A cysteine, the residue with which L,D-transpeptidases cross-link the bacterial cell wall, lay at the site examined here. The target was an L,D-transpeptidase from Pseudanabaena sp. FACHB-2040, possibly a single domain of it, and the binder was a 72-residue miniprotein. Nothing was measured in the laboratory; every structure and outcome was computed.

Target sequence: MAAAKAASSNAAVDPTLESNRLEIELSRRTVTLYRNNAKVRSYPIGVGRQGWETPEGQFRVMQMRRNPVWIHPFTNESFPPGHPENPLGSYWIGFWRNGEDWIGFHGTPPSDRQTVGQAISHGCIRMYDEDIAELYNEVNLGRQVIVKP

Starting binder: QEKKDKKKAKKLLKKFNKAVKKAKKEGLKVPKESLEAPSYEEKIKYLKANIEALEEGLKSNDLSEEFIRARA

Backbone model:
Amino acid sequence: MAAAKAASSNAAVDPTLESNRLEIELSRRTVTLYRNNAKVRSYPIGVGRQGWETPEGQFRVMQMRRNPVWIHPFTNESFPPGHPENPLGSYWIGFWRNGEDWIGFHGTPPSDRQTVGQAISHGCIRMYDEDIAELYNEVNLGRQVIVKP
Amino acid sequence: QEKKDKKKAKKLLKKFNKAVKKAKKEGLKVPKESLEAPSYEEKIKYLKANIEALEEGLKSNDLSEEFIRARA
């Protein structure tokens, strides 16, 4: 049995892809960090649920925060870091905005860890807190974020 | 056309460097890698996109740094 060569899951069909980027595959519930066009690491992710799909396309990191205060987009209530009703965990990496509402990567409090890997959010990408902590150190404003089905 | 693109890339690089300096001063995470591109056309696209992201990050930082209205 020949080992399949890990095709650097190759973005050859889109010449706008940058060699240092994040790729989200919604159907596989995975985000992959690319450096110099090589896969460095992949993480399981929660994604937007039916009716609230995570937008597909090419985006860039535009916002980064540690220990974010969450503003609930439907009620306008705010919840400080660590509050049981704050779903964002310890890190935020925003890449898409529609008006005042953001979609991005966020961590998860202990009570929400089981949602990673599921299509359950209103569009944001959920990550284990330890995973987004790692990702946060690897990315910067302007990092390309590709969202694929 | 290459001479025009080279001049434009140089102007954008100056703007990019200024935005990076300001963002670093405010504690924001900025691009660390050199801007590699196979052509001036590609370099211009890269610089414009990163300037936009940096300017958005600076603007967002001014308004309310810790408050995130997110569709979690």
């Amino acid at each position: 049995m020949a080992a399949a060569k890990a095709a650097s899951s190759n973005a050859a069909v889109d010449p706008t892809l940058e060699s240092n980027r994040l790729e989200i595959e919604l159907s596989r519930r995975t985000v992959t960090l690319y450096r110099n066009n090589a896969k460095v690491r992949s993480y399981p992710i929660g994604v937007g649920r039916q009716g609230w799909e995570t937008p597909e396309g090419q985006f860039r990191v535009m916002q980064m925060r540690r220990n974010p205060v969450w503003i609930h987009p439907f009620t306008n209530e705010s919840f400080p870091p660590g509050h049981p009703e704050n779903p964002l965990g310890s890190y935020w990496i925003g890449f898409w905005r529609n008006g005042e509402d953001w979609i991005g990567f966020h961590g998860t409090p202990p009570s929400d860890r089981q949602t990673v890997g599921q299509a359950i959010s209103h569009g944001c990408i959920r990550m284990y807190d330890e995973d987004i902590a790692e990702l946060y150190n690897e990315v910067n404003l302007g990092r390309q974020v590709i969202v694929k089905p | 056309q290459e001479k025009k693109d080279k001049k434009k890339a140089k102007k954008l690089l100056k703007k990019f460097n200024k935005a990076v300096k300001k963002a670093k001063k405010e504690g924001l995470k900025v691009p660390k890698e050199s801007l590699e591109a196979p052509s001036y056309e590609e370099k211009i696209k890269y610089l414009k996109a990163n300037i936009e992201a940096l300017e958005e990050g600076l603007k967002s930082n001014d308004l309310s740094e810790e408050f995130i209205r997110a569709r979690a």

In the starting model, the binder's C-terminal tail formed backbone hydrogen bonds with the target's Val69, Ile71 and Trp102 and ended beside that cysteine, Cys124. Each mutant was compared with the parent sequence, meaning the best design up to that point. Substituted residues belong to the binder, and the partners named for them belong to the target.

## Mutant 1: A72P

The A72P interface was predicted to be about as good as that of the parent sequence, which was retained. The terminal alanine had packed against Trp70, Pro87 and His106. Proline kept these contacts and reached Leu88, but lost a backbone hydrogen bond to Arg126, while the binder's Arg71 lost some contacts too. The gains and losses may have offset each other.

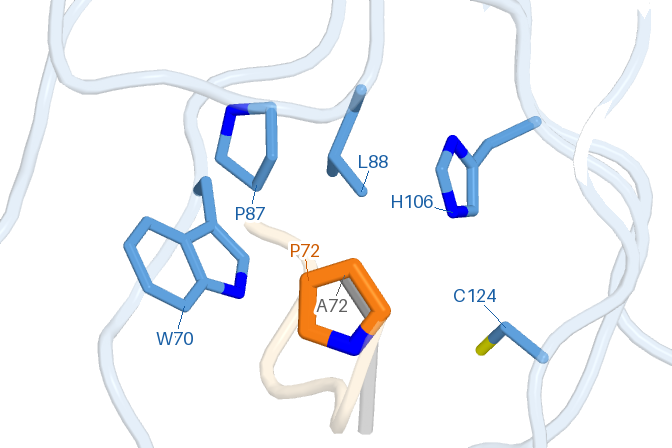
A72P near the target's Trp70, Pro87, Leu88 and His106, with the old side chain gray, the new one orange and target residues blue. Here and below, any dashes link polar atoms that lie close in one sampled model; only those that persist from model to model count as bonds in the text.

## Mutant 2: R71N

In the R71N variant, computed recognition of the target was essentially unchanged, and the parent sequence stayed. The tail's arginine had lain against Trp52, Asp101, Ile103 and His122. The shorter asparagine packed only on His122 but preserved backbone hydrogen bonds with Trp102 and Cys124, suggesting that the main chain mattered more here than the side chain.

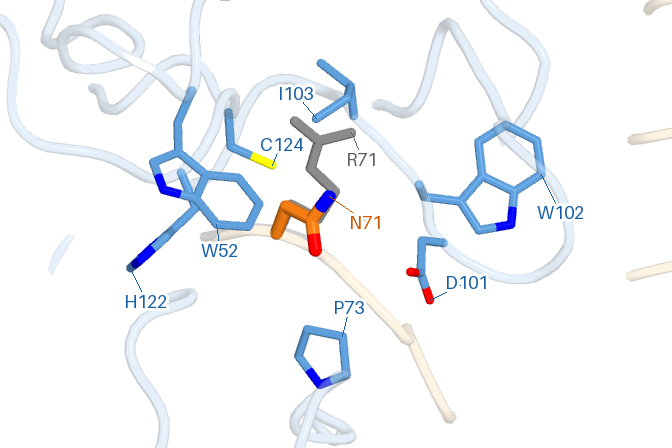
R71N among the target's Trp52, Asp101, Ile103 and His122.

## Mutant 3: I68L/A72H

I68L/A72H left the binder's predicted hold on the target much as it was, and neither substitution was kept. Leu68 exchanged isoleucine's contacts with Gln63 and Arg65 for one with Trp102, while maintaining the backbone pairing with Val69 and Ile71. His72 still rested on Trp70 and Pro87, so the tail apparently accommodated both changes.

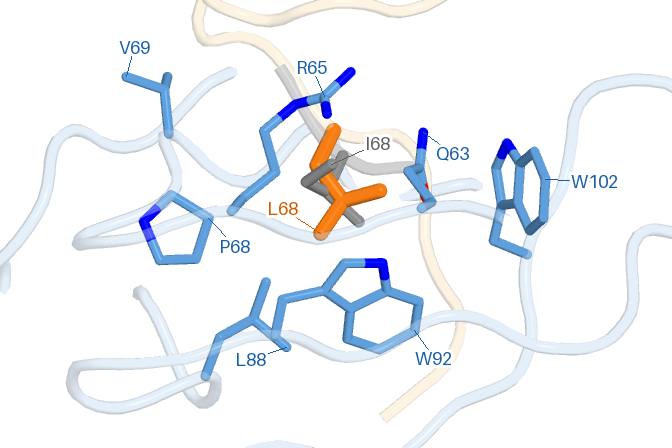
I68L near the target's Pro68, Leu88, Trp92 and Trp102.

## Mutant 4: E66Y

With E66Y, modelled binding came out far stronger, and this mutant became the parent sequence. Glutamate, early in the tail, had made a backbone hydrogen bond with Val69. Tyrosine instead packed against Arg65, a favorable partner for an aromatic ring.

The whole pose also shifted. The binder's Leu28 and Lys29 gave up contacts with the target's Leu141, Met64 and Asn140. The binder's Pro31 settled against Ile71 and Ser78, and its Lys32 formed a backbone hydrogen bond with Ser78. Much of the gain may have come from this newly seated loop.

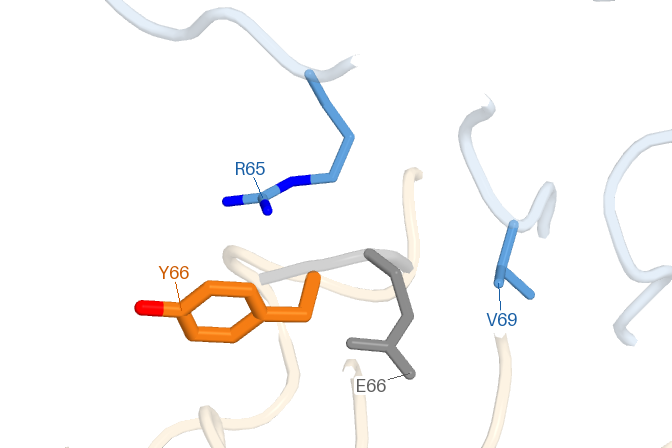
E66Y beside the target's Arg65 and Val69.

## Mutant 5: R71Y

The interface of R71Y was expected to match that of the parent sequence, so the substitution was dropped. Tyrosine kept arginine's packing partners, added Pro73, Phe74 and Trp96, and hydrogen-bonded to Asp101. As with asparagine, the backbone bonds to Trp102 and Cys124 persisted, and the choice of side chain seemed to count for little.

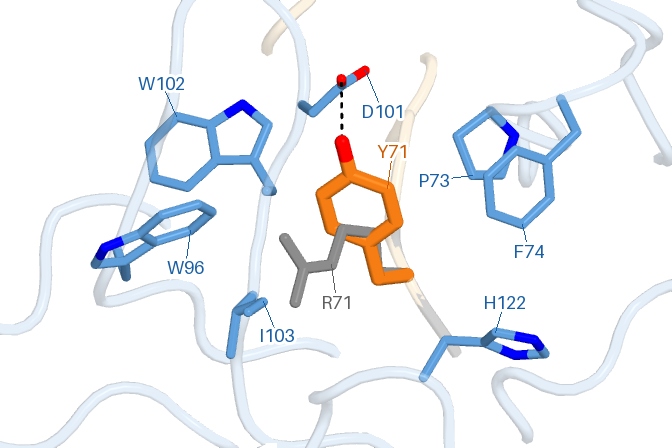
R71Y among the target's Pro73, Phe74, Trp96 and Asp101.

## Mutant 6: I68L

Predicted recognition by the I68L single mutant equaled that of the parent sequence, and isoleucine was retained. Leucine traded contact with Leu88 for Pro68, but kept Trp92 and the backbone pairing with Val69 and Ile71. Either aliphatic isomer appeared to suit this hydrophobic patch.

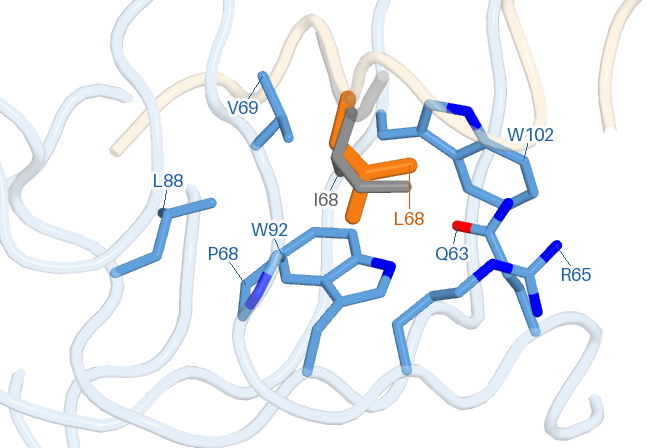
I68L near the target's Pro68, Val69, Leu88 and Trp92.

## Mutant 7: E36M

E36M left the predicted grip on the target far looser and was discarded. This loop glutamate had only grazed His83, yet with methionine the binder could not be placed reliably. So marginal a contact did not explain the loss, although removing a charge might have disturbed the loop.

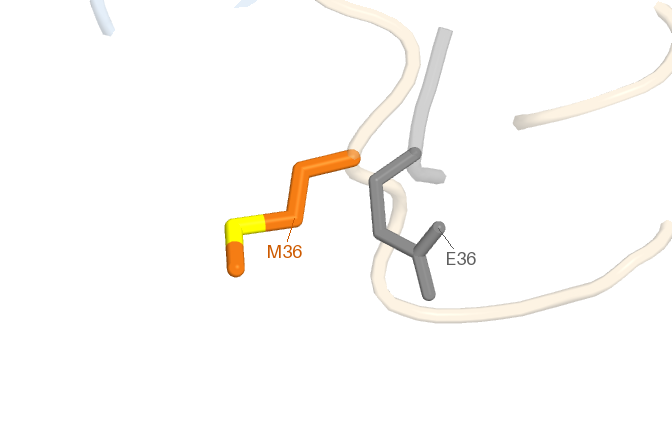
E36M, with no target residue close enough to be drawn.

## Mutant 8: K32R

With K32R, computed binding came out about equal to that of the parent sequence, which stood. Arginine lost lysine's packing against Glu77 but preserved the backbone hydrogen bonds to Ser78. This loop position probably contributed chiefly through its main chain, at least when the side chain remained basic.

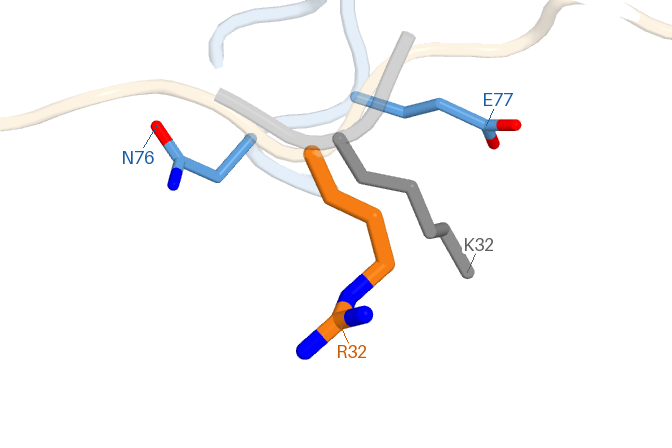
K32R beside the target's Asn76 and Glu77.

## Mutant 9: K8E/E33Q

The K8E/E33Q interface was predicted to be better, and both substitutions entered the parent sequence. Position 8, in the first helix, had no consistent target contact as lysine or glutamate. In the loop, Glu33 had merely brushed Ser78, whereas Gln33 hydrogen-bonded to it. That bond was a plausible source of the gain, but neither substitution was tested alone.

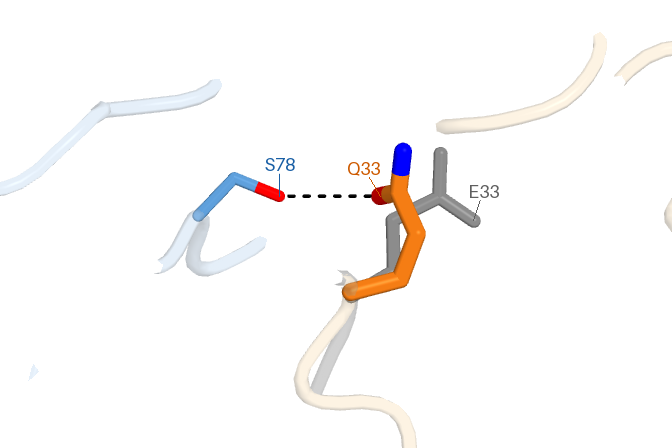
E33Q beside the target's Ser78.

## Mutant 10: A49I/Y66N

In the A49I/Y66N variant, modelled recognition was far poorer, and the pair was rejected. Ile49, in the second helix, packed against Pro81 as alanine had, but with more bulk. Asn66 made only glancing contact with Arg65 and Val69, in place of tyrosine's packing on Arg65. Crowding, loss of the ring, or both could have been responsible.

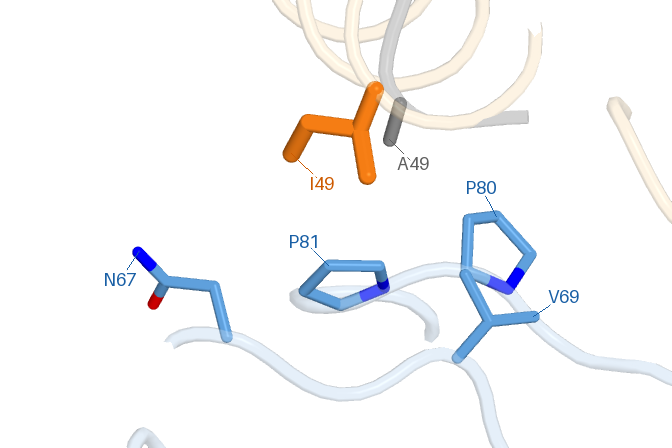
A49I near the target's Val69, Pro80 and Pro81.

## Mutant 11: E36D

E36D left the expected hold about as it was and was not carried forward. Aspartate turned glutamate's faint contact with His83 into a hydrogen bond, while the binder's Glu65 lost one to the target's Gln63. Taken with the methionine result, this suggested a preference for an acidic, or at least polar, residue at position 36.

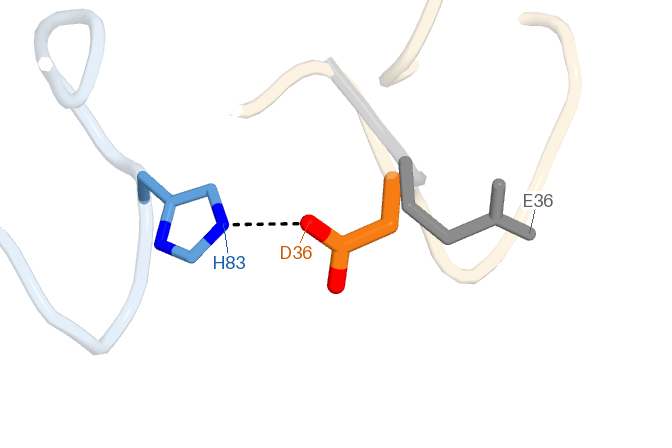
E36D beside the target's His83.

## Mutant 12: R69Y

With R69Y, predicted binding came out far weaker, and arginine was retained. This tail residue had packed along Ile71 and Pro73, hydrogen-bonded to Asn76, formed a salt bridge with Glu100 and paired its backbone with Trp102. The tyrosine mutant yielded no dependable pose. A rigid, neutral ring presumably could not replace arginine's combination of reach and positive charge.

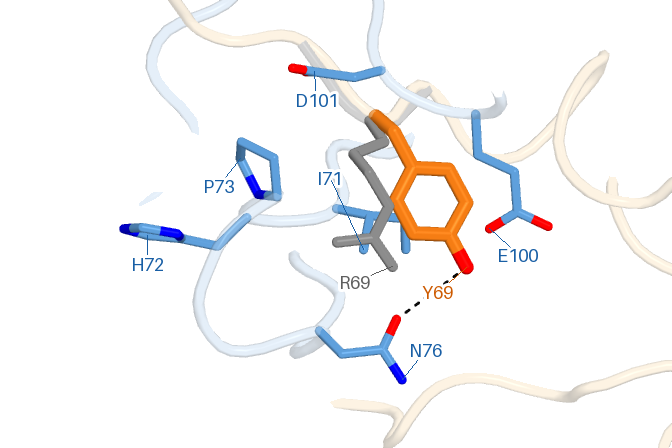
R69Y among the target's Ile71, Pro73, Asn76 and Glu100.

## Mutant 13: A72V

The computed interface of A72V was on a par with that of the parent sequence, which remained in place. Valine reproduced alanine's packing on Trp70, Pro87 and His106 and added a backbone hydrogen bond to Arg126. The pocket seemed to admit a larger nonpolar group without rewarding it.

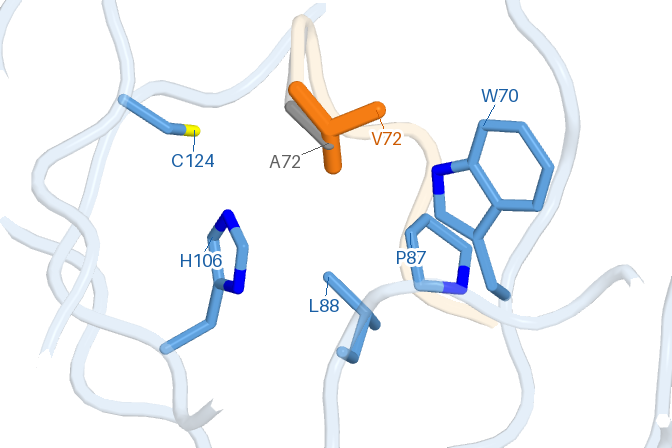
A72V near the target's Trp70, Pro87 and His106.

## Mutant 14: Y46Q

Recognition by the Y46Q variant was predicted to be far poorer, so tyrosine stayed. From the second helix, its ring had covered Pro80, Gly82 and His83, whereas glutamine reached only Pro80. A broad, flat side chain probably fitted this target loop better than a narrow, flexible amide.

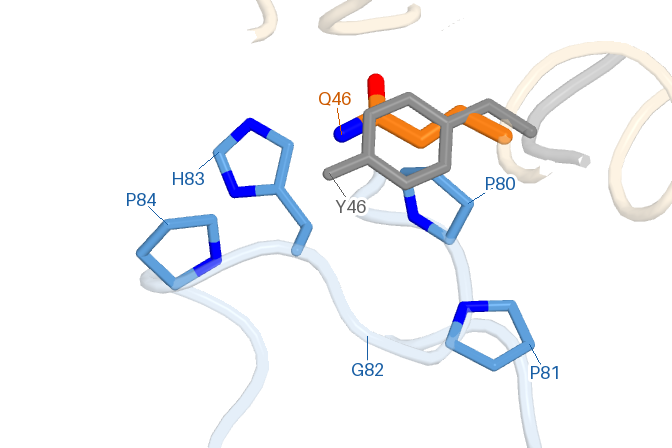
Y46Q against the target's Pro80, Gly82 and His83.

## Mutant 15: A72D

A72D loosened the modelled hold on the target and was set aside. Aspartate kept only the Pro87 contact, losing Trp70, His106 and the backbone bond with His122. The binder's neighboring Arg71 also lost its backbone bonds with Trp102, Gly123 and Cys124. Since proline, histidine and valine had been tolerated, the likely difficulty was a negative side chain in a largely nonpolar pocket.

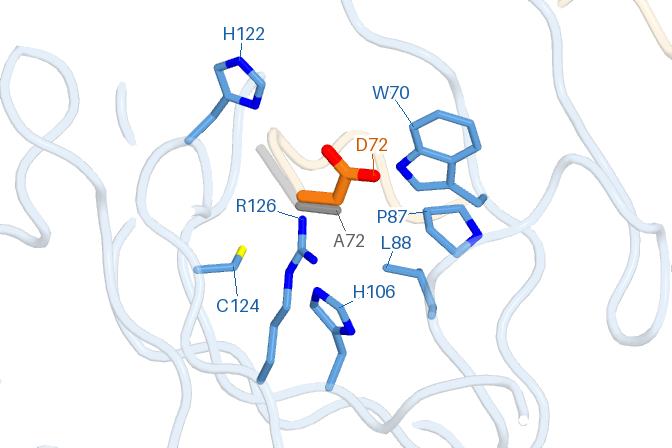
A72D near the target's Trp70, Pro87, His106 and Cys124.

## Mutant 16: S34M

With S34M, computed binding came out far weaker, and the parent sequence was kept. This loop serine had hydrogen-bonded to Glu77 and, through both side chain and main chain, to the backbone of Ser78. Methionine packed against Glu77, Ser78 and Phe79 but made none of these bonds. Nonpolar contact was apparently a poor replacement for them.

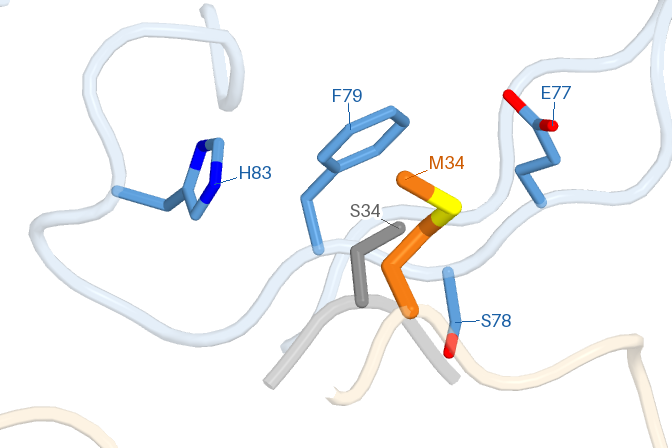
S34M beside the target's Glu77, Ser78 and Phe79.

## Mutant 17: A49V

The A49V interface was predicted to be far worse, and alanine was retained. Both residues packed against Pro81, so the contacts offered little explanation. The binder's Glu65 lost its bond to Gln63, but that had been harmless in E36D. A branched side chain may have crowded Pro81 or strained the helix, which would also fit the A49I/Y66N result.

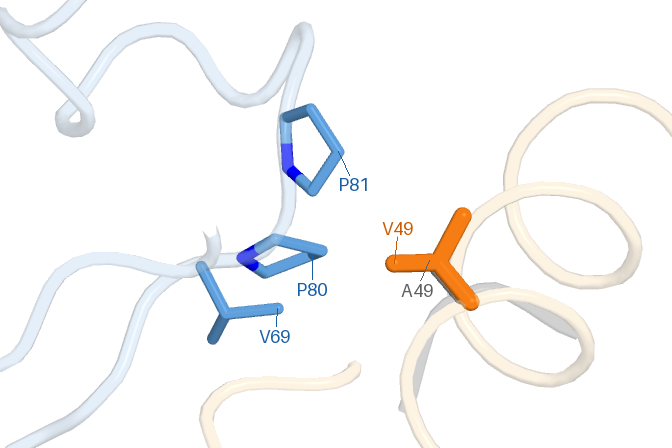
A49V near the target's Val69, Pro80 and Pro81.

## Mutant 18: S34N

In the S34N variant, predicted recognition improved, and it became the parent sequence. Asparagine gave up serine's contacts with Glu77 but kept the packing on Phe79 and both bonds to the Ser78 backbone. Elsewhere, the binder's Lys32 gained a salt bridge with Glu77, its Pro31 reached Asn76, and its Asn50 reached Val69. The contrast with methionine suggested that bonding to Ser78 was the important feature, with the new neighboring contacts perhaps supplying the gain.

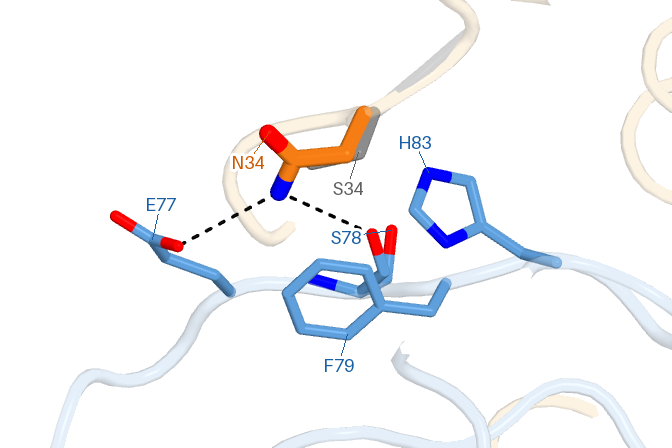
S34N beside the target's Glu77, Ser78 and Phe79.

## Mutant 19: Y66D

Y66D left the binder's predicted hold looser, and tyrosine stayed. Aspartate formed a salt bridge with Arg65 where the ring had packed against it. Because the original glutamate had also fared worse, this position appeared to favor aromatic packing over charge complementarity.

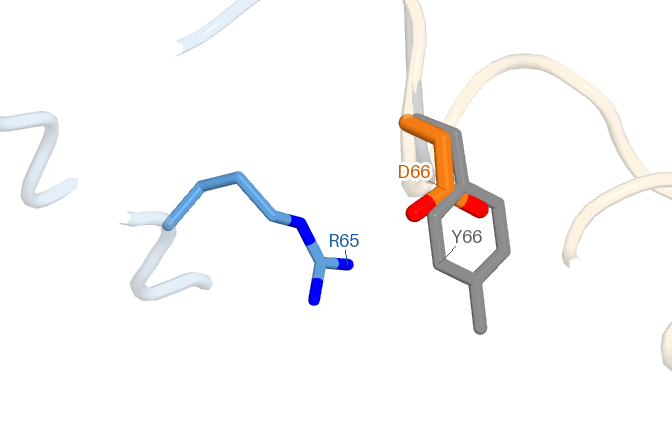
Y66D beside the target's Arg65.

## What the target favored

The best design carried K8E/E33Q/S34N/E66Y. It was predicted to bind far better than the starting design, with a confidently modelled interface.

Final binder: QEKKDKKEAKKLLKKFNKAVKKAKKEGLKVPKQNLEAPSYEEKIKYLKANIEALEEGLKSNDLSEYFIRARA

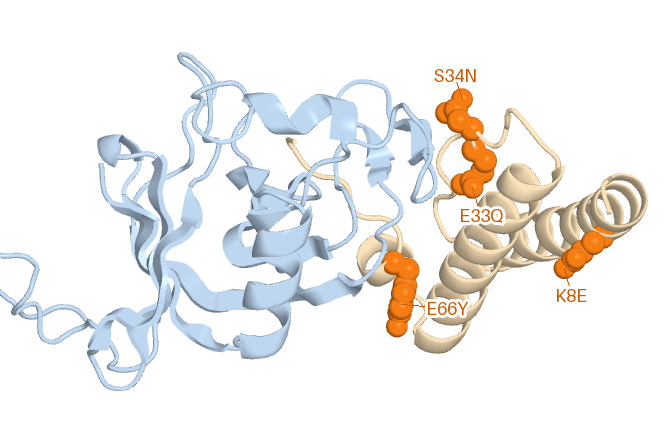
The final complex, with the target pale blue, the binder pale orange and side chains that differ from the start as orange spheres.

The predictions favored a binder that engaged the target through three regions. In the tail, backbone hydrogen bonds ran from the target's Val69 and Ile71 to Trp102, His122 and Cys124. The preferred side chains were tyrosine at binder position 66 against Arg65, an aliphatic residue at 68 against Trp92, and arginine at 69 toward Asn76 and Glu100. Position 71 accepted very different residues, and 72 accepted several uncharged ones.

In the binder's loop, the models favored hydrogen bonding to the target's Ser78, with a basic residue at 32, possibly glutamine at 33, and a small polar residue, preferably asparagine, at 34. An acidic residue suited position 36. In the second helix, they favored tyrosine at 46 over the target's Pro80, Gly82 and His83, and alanine at 49 against Pro81.

The predictions argued against methionine at binder positions 34 and 36, glutamine at 46, branched residues at 49, acidic residues at 66, tyrosine at 69 and aspartate at 72. Extra contacts alone, even a new salt bridge, did not ensure stronger predicted binding.